Student: The target is a DUF4411 family protein from Methanobrevibacter: MCFIIDTDSLIHLKRNYPTNVFISLWDNIEDMILNKELISLKEVQTELSTEDRNFWTTFHDMTGNFFIDASNEEMDNLKELEGFKVYDTLWCDGESLADPILICVGLHNDYTIITQENQRSEMRIPFVCNKLGVNYLNTNQFFENQNWKF

The starting minibinder is: MSREAYERLKEEALEKLRRKMRKFKKHAKAEGEVSDEYLQAMYEEFREIIEAVPIAESEEEVEARLREAMGKYLSEQIKLLMELRAKRAAQ

Where do they meet?

Tutor: The site is largely acidic, including the target's Glu43, Asp69, Asp76, Glu82, Asp88, Asp93 and Glu95, with nonpolar surface at Met75, Leu78, Trp91 and Cys92. The binder meets it with helices 1 and 3. All structures and outcomes here come from comparing computed predictions, not from measurements.

Student: Can you tell me whether the first trial, M21Y+A69L, damages the interface?

Tutor: No, binding is predicted to hold. Binder positions 21 in helix 1 and 69 in helix 3 make no lasting target contact before or after. The binder's Ile78 loses touch with target Ile101 at no apparent cost. The starting sequence remains the working design.

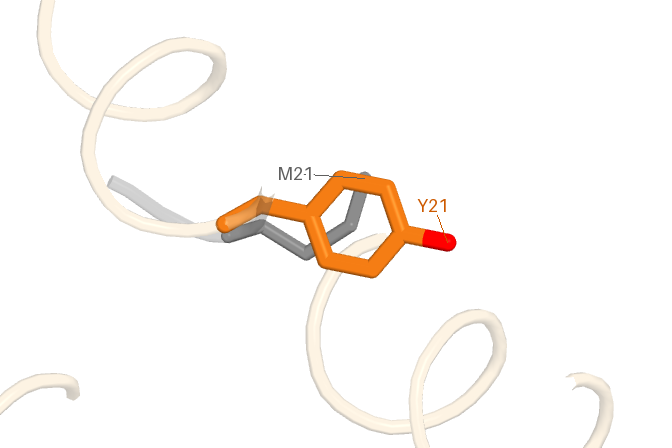
M21Y has no target residue near enough to draw; close-ups show old side chains in gray, new ones in orange and target residues in blue. Each close-up shows one of several predicted models, with close polar atoms joined by dashes; the text follows the consensus of the predictions, so the two can differ.

Student: Should Y73F+M82D be considered a gain-of-binding variant?

Tutor: No, predicted binding falls sharply, and the binder cannot be placed reliably. In its helix 3, Tyr73 has no regular partner, while Met82 rests against target Asn72 and Met75. Aspartate may be repelled by this acidic surface.

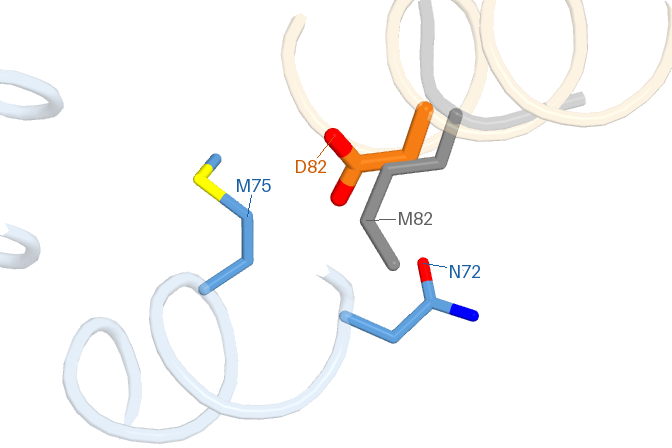
M82D is overlaid on the earlier pose, beside target Asn72 and Met75.

Student: Does L74M+R85M improve binding, or is it a liability?

Tutor: It's predicted to be a serious liability, leaving no dependable arrangement. In the working design's helix 3, Leu74 lies against target Trp91, while Arg85 forms salt bridges with target Glu43 and Asp69 and hydrogen-bonds to the backbone of Ala70. Methionine cannot supply that charge, though either mutation could be responsible.

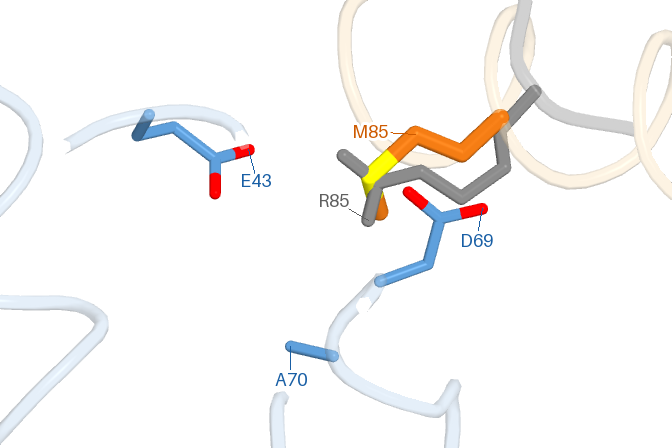
R85M is overlaid on the earlier pose, near target Glu43, Asp69 and Ala70.

Student: What does K26M+R85E do to affinity?

Tutor: It greatly lowers predicted affinity, and the binder's placement becomes uncertain. Methionine cannot keep the hydrogen bond from Lys26, in binder helix 1, to the backbone of target Thr46. Glutamate at binder position 85 would face the two acids that arginine attracts, so repulsion plausibly contributes.

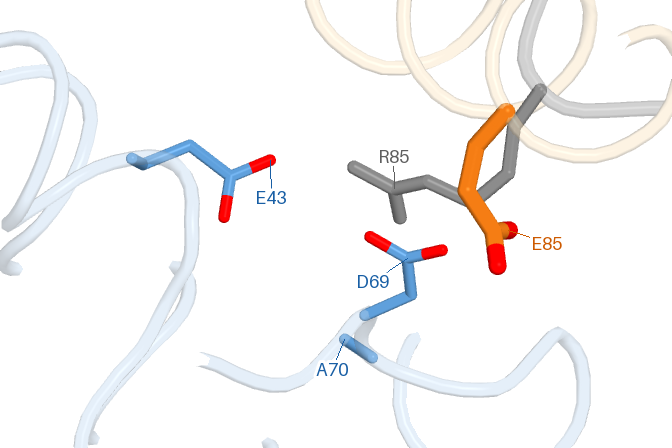
R85E is set on the earlier pose with target Glu43, Asp69 and Ala70.

Student: Does H27R+R88Q compromise recognition of the target?

Tutor: Yes, modelled recognition is badly compromised, with no trustworthy complex. His27 in binder helix 1 nestles among target Glu43, Thr46, Glu47 and Leu97, where a longer arginine may not fit. Glutamine also removes the charge that pairs Arg88, in binder helix 3, with target Asp69. The two effects cannot be separated.

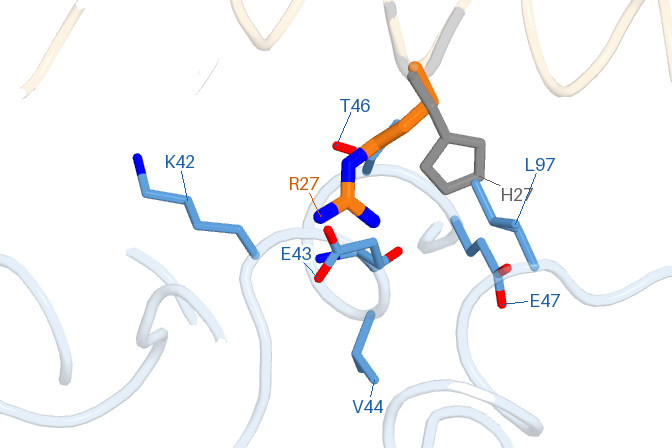
H27R is set on the earlier pose among target Lys42, Glu43, Val44, Thr46, Glu47 and Leu97.

Student: Does Y73F+M82Q damage the interface?

Tutor: No, it is predicted to benefit binding, and it becomes the working design. Binder Phe73, like the tyrosine, has no regular partner. Binder Gln82 keeps contact with target Met75 and adds hydrogen bonds to Asp76 and the backbone of Asn72. This variant differs from Y73F+M82D only at position 82, so glutamine is favored over aspartate, probably because its neutral amide can donate hydrogen bonds. Y73F may still share in the gain.

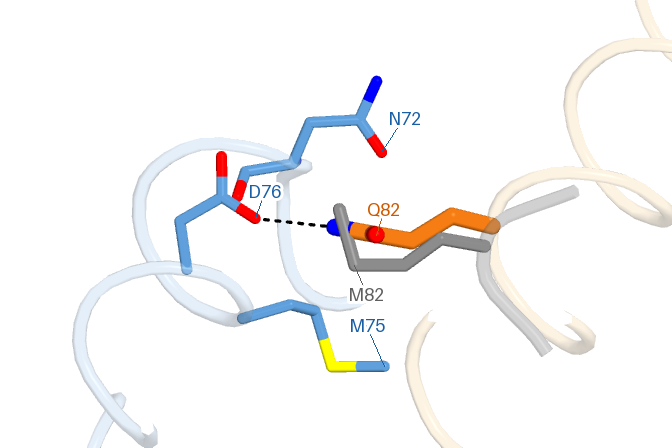
M82Q appears with target Asn72, Met75 and Asp76.

Student: Is K23Y+S75D a gain-of-binding variant?

Tutor: No, it loses heavily in predicted binding, and no reliable pose emerges. Lys23 in binder helix 1 hydrogen-bonds to the backbone of target Glu95, and Ser75 in helix 3 to target Glu82. Tyrosine removes a positive charge beside an acidic loop, while aspartate would set acid against acid. Either could hurt.

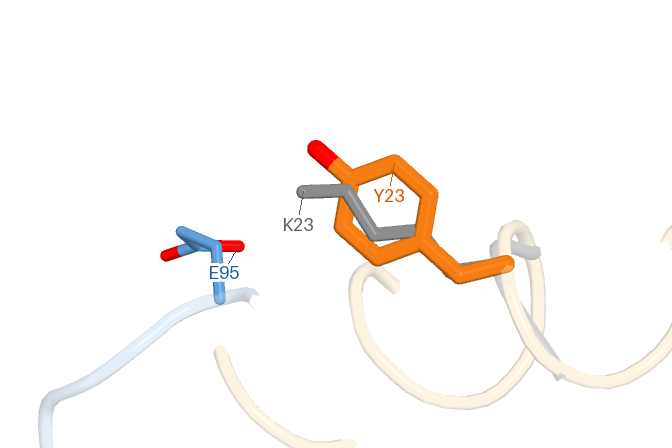
K23Y is overlaid on the earlier pose beside target Glu95.

Student: Does M70I+G71K improve binding, or is it a liability?

Tutor: It improves predicted binding, and both helix 3 mutations join the working design. Binder Met70 has a backbone hydrogen bond to target Trp91, whereas Ile70 leans on target Cys92. Binder Gly71 only grazes target Glu82 and Trp91, but Lys71 reaches along Glu82, Asp88 and Cys92, forming a salt bridge with Asp88. Filling that space with a complementary charge may help, though neither mutation is tested alone.

Nearby, target Trp91 gains contact with binder Ile78 and loses its packing against binder Lys20 and Gln77. Binder Lys16 also gives up a hydrogen bond to the backbone of target Cys92.

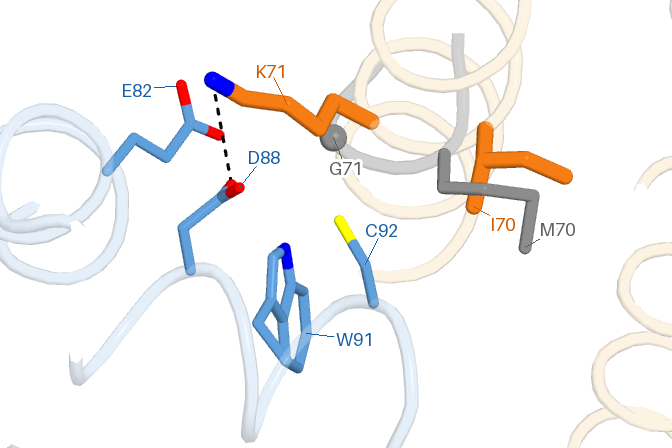
M70I+G71K appears with target Glu82, Asp88, Trp91 and Cys92.

Student: What does R67N+R85V do to affinity?

Tutor: It lowers expected affinity steeply, leaving the pose unresolved. In binder helix 3, Arg67 pairs with target Asp88 and Asp93 and touches Cys92, while Arg85 pairs with target Glu43 and Asp69. Short, neutral replacements probably loosen both ends of the helix.

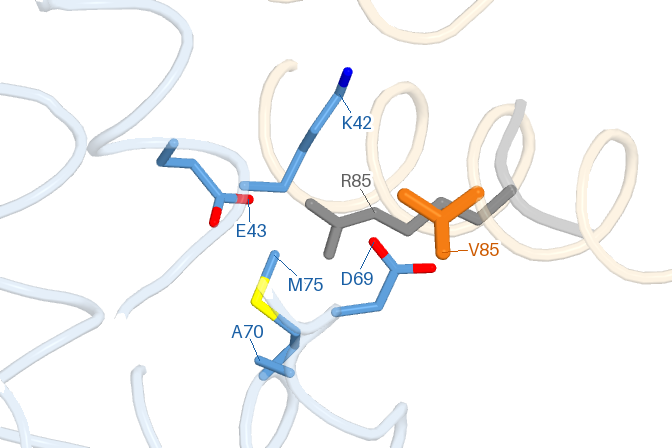
R85V is set on the earlier pose near target Lys42, Glu43, Asp69, Ala70 and Met75.

Student: Does A52N+L74A compromise recognition?

Tutor: Yes, severely, according to the prediction. Binder position 52, in helix 2, has no lasting target contact either way. Binder Ala74 still touches target Trp91, but a methyl group presumably covers much less of the ring than leucine does.

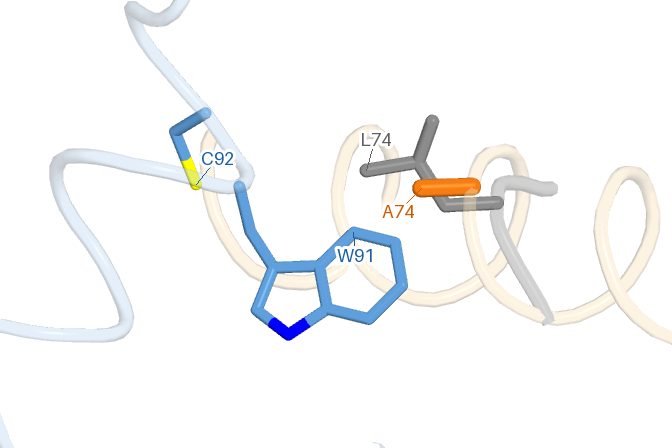
L74A appears with target Trp91 and Cys92.

Student: Can you tell me whether A28V+L74A damages the interface?

Tutor: Yes, binding is expected to suffer greatly. Neither alanine nor valine at position 28, in binder helix 1, engages the target. Binder Arg19 gains contact with target Glu95, while binder Arg85 loses its close packing against target Asp69. The smaller side chain facing target Trp91 is again the likelier cause.

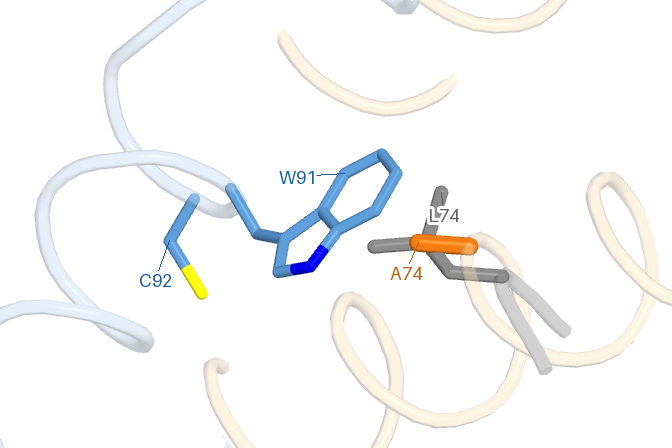
L74A is shown beside target Trp91 and Cys92.

Student: Should K16R+L74A count as a gain-of-binding variant?

Tutor: No, the computed loss of binding is large. Arg16 in binder helix 1 simply preserves lysine's salt bridge with target Asp93, apparently offering nothing to offset the trimmed side chain against target Trp91.

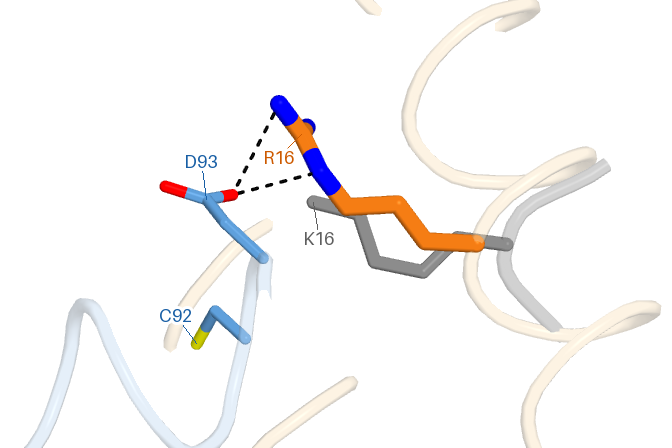
K16R appears with target Cys92 and Asp93.

Student: Is M42F+L74A an improvement or a liability?

Tutor: It's a major predicted liability. Binder position 42, in helix 2, finds no consistent partner with either side chain. Binder Ile78 and Leu81 gain contact with target Leu97, and binder Arg19 with target Glu95, yet these seem unable to replace leucine against target Trp91.

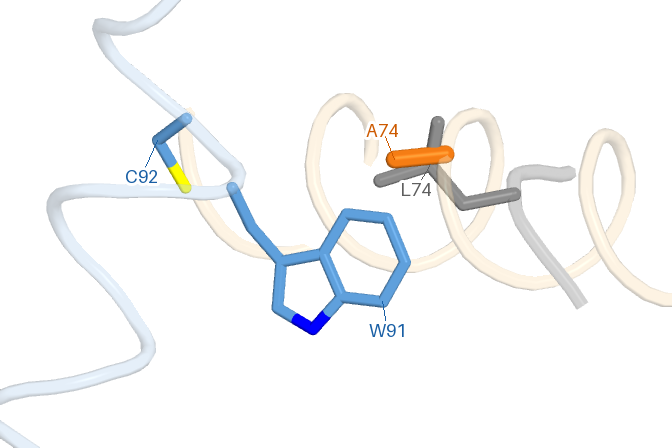
L74A is drawn with target Trp91 and Cys92.

Student: What does L74A+K79D do to affinity?

Tutor: It lowers predicted affinity, though less drastically than the other L74A pairs. The binder's Lys79, in helix 3, has no stable partner, but Asp79 forms a salt bridge with the target's own Lys79. That may partly compensate for having only alanine against target Trp91.

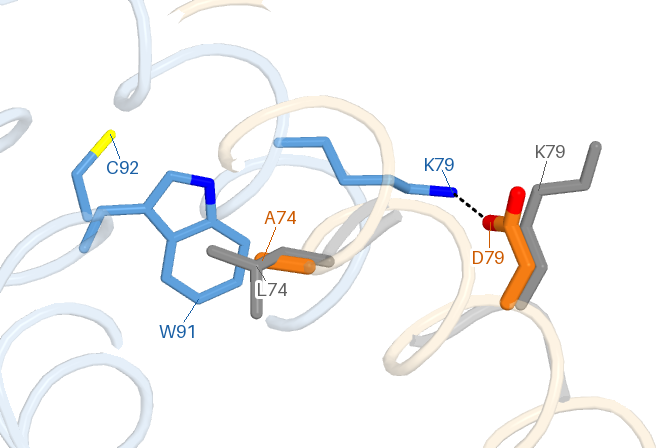
L74A+K79D appears with target Lys79, Trp91 and Cys92.

Student: Does E31D+S35D compromise recognition?

Tutor: Yes, modelled recognition worsens. Glu31 in binder helix 1 rests against target Lys42, despite the like charges of target Glu43 and Asp69 nearby. The shorter Asp31 loses that contact and stays near Asp69. Binder position 35, in a loop, has no firm contact either way. The lost packing or the extra negative charge could explain the decline.

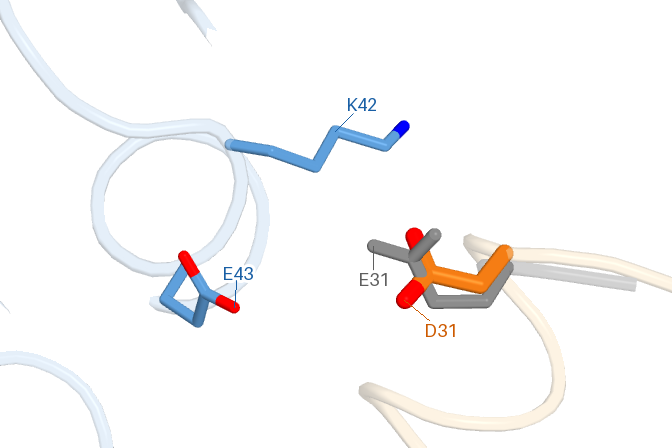
E31D appears with target Lys42 and Glu43.

Student: Which design comes out best overall?

Tutor: The working design carrying M70I+G71K+Y73F+M82Q, which has a confidently modelled interface and better predicted binding than the start: MSREAYERLKEEALEKLRRKMRKFKKHAKAEGEVSDEYLQAMYEEFREIIEAVPIAESEEEVEARLREAIKKFLSEQIKLLQELRAKRAAQ

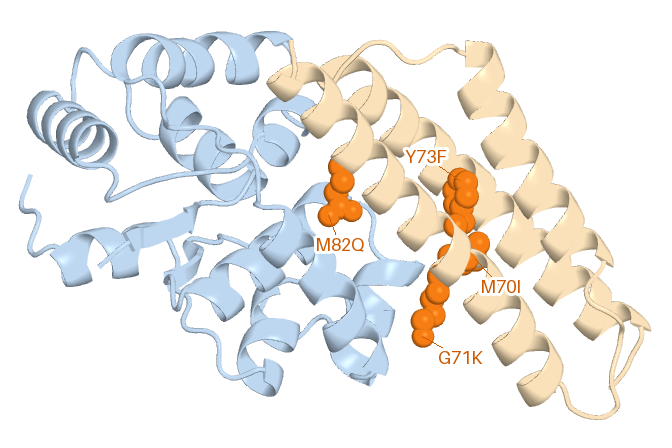
The final complex shows the target in pale blue and the binder in pale orange, with side chains that differ from the start as orange spheres.

Student: So what does this target want from a binder?

Tutor: The predictions favor positive side chains facing its acids: binder Lys16, Arg67 and Lys71 around target Asp88 and Asp93, and binder Arg85 and Arg88 around target Glu43 and Asp69. Between those patches they favor nonpolar bulk, with binder Ile70 on target Cys92, Leu74 on target Trp91, and Ile78 on target Met75, Leu78 and Trp91. A neutral hydrogen-bond donor suits binder position 82, and the best design keeps His27 against target Glu43, Thr46, Glu47 and Leu97.

They argue against shrinking binder Leu74, replacing Arg85 or putting aspartate at 82, and more tentatively against aspartate at 75 or 31. Because the mutations come in pairs, the firmest warnings are the recurring ones: every variant that gives up the binder's Leu74 or Arg85 is predicted to bind worse.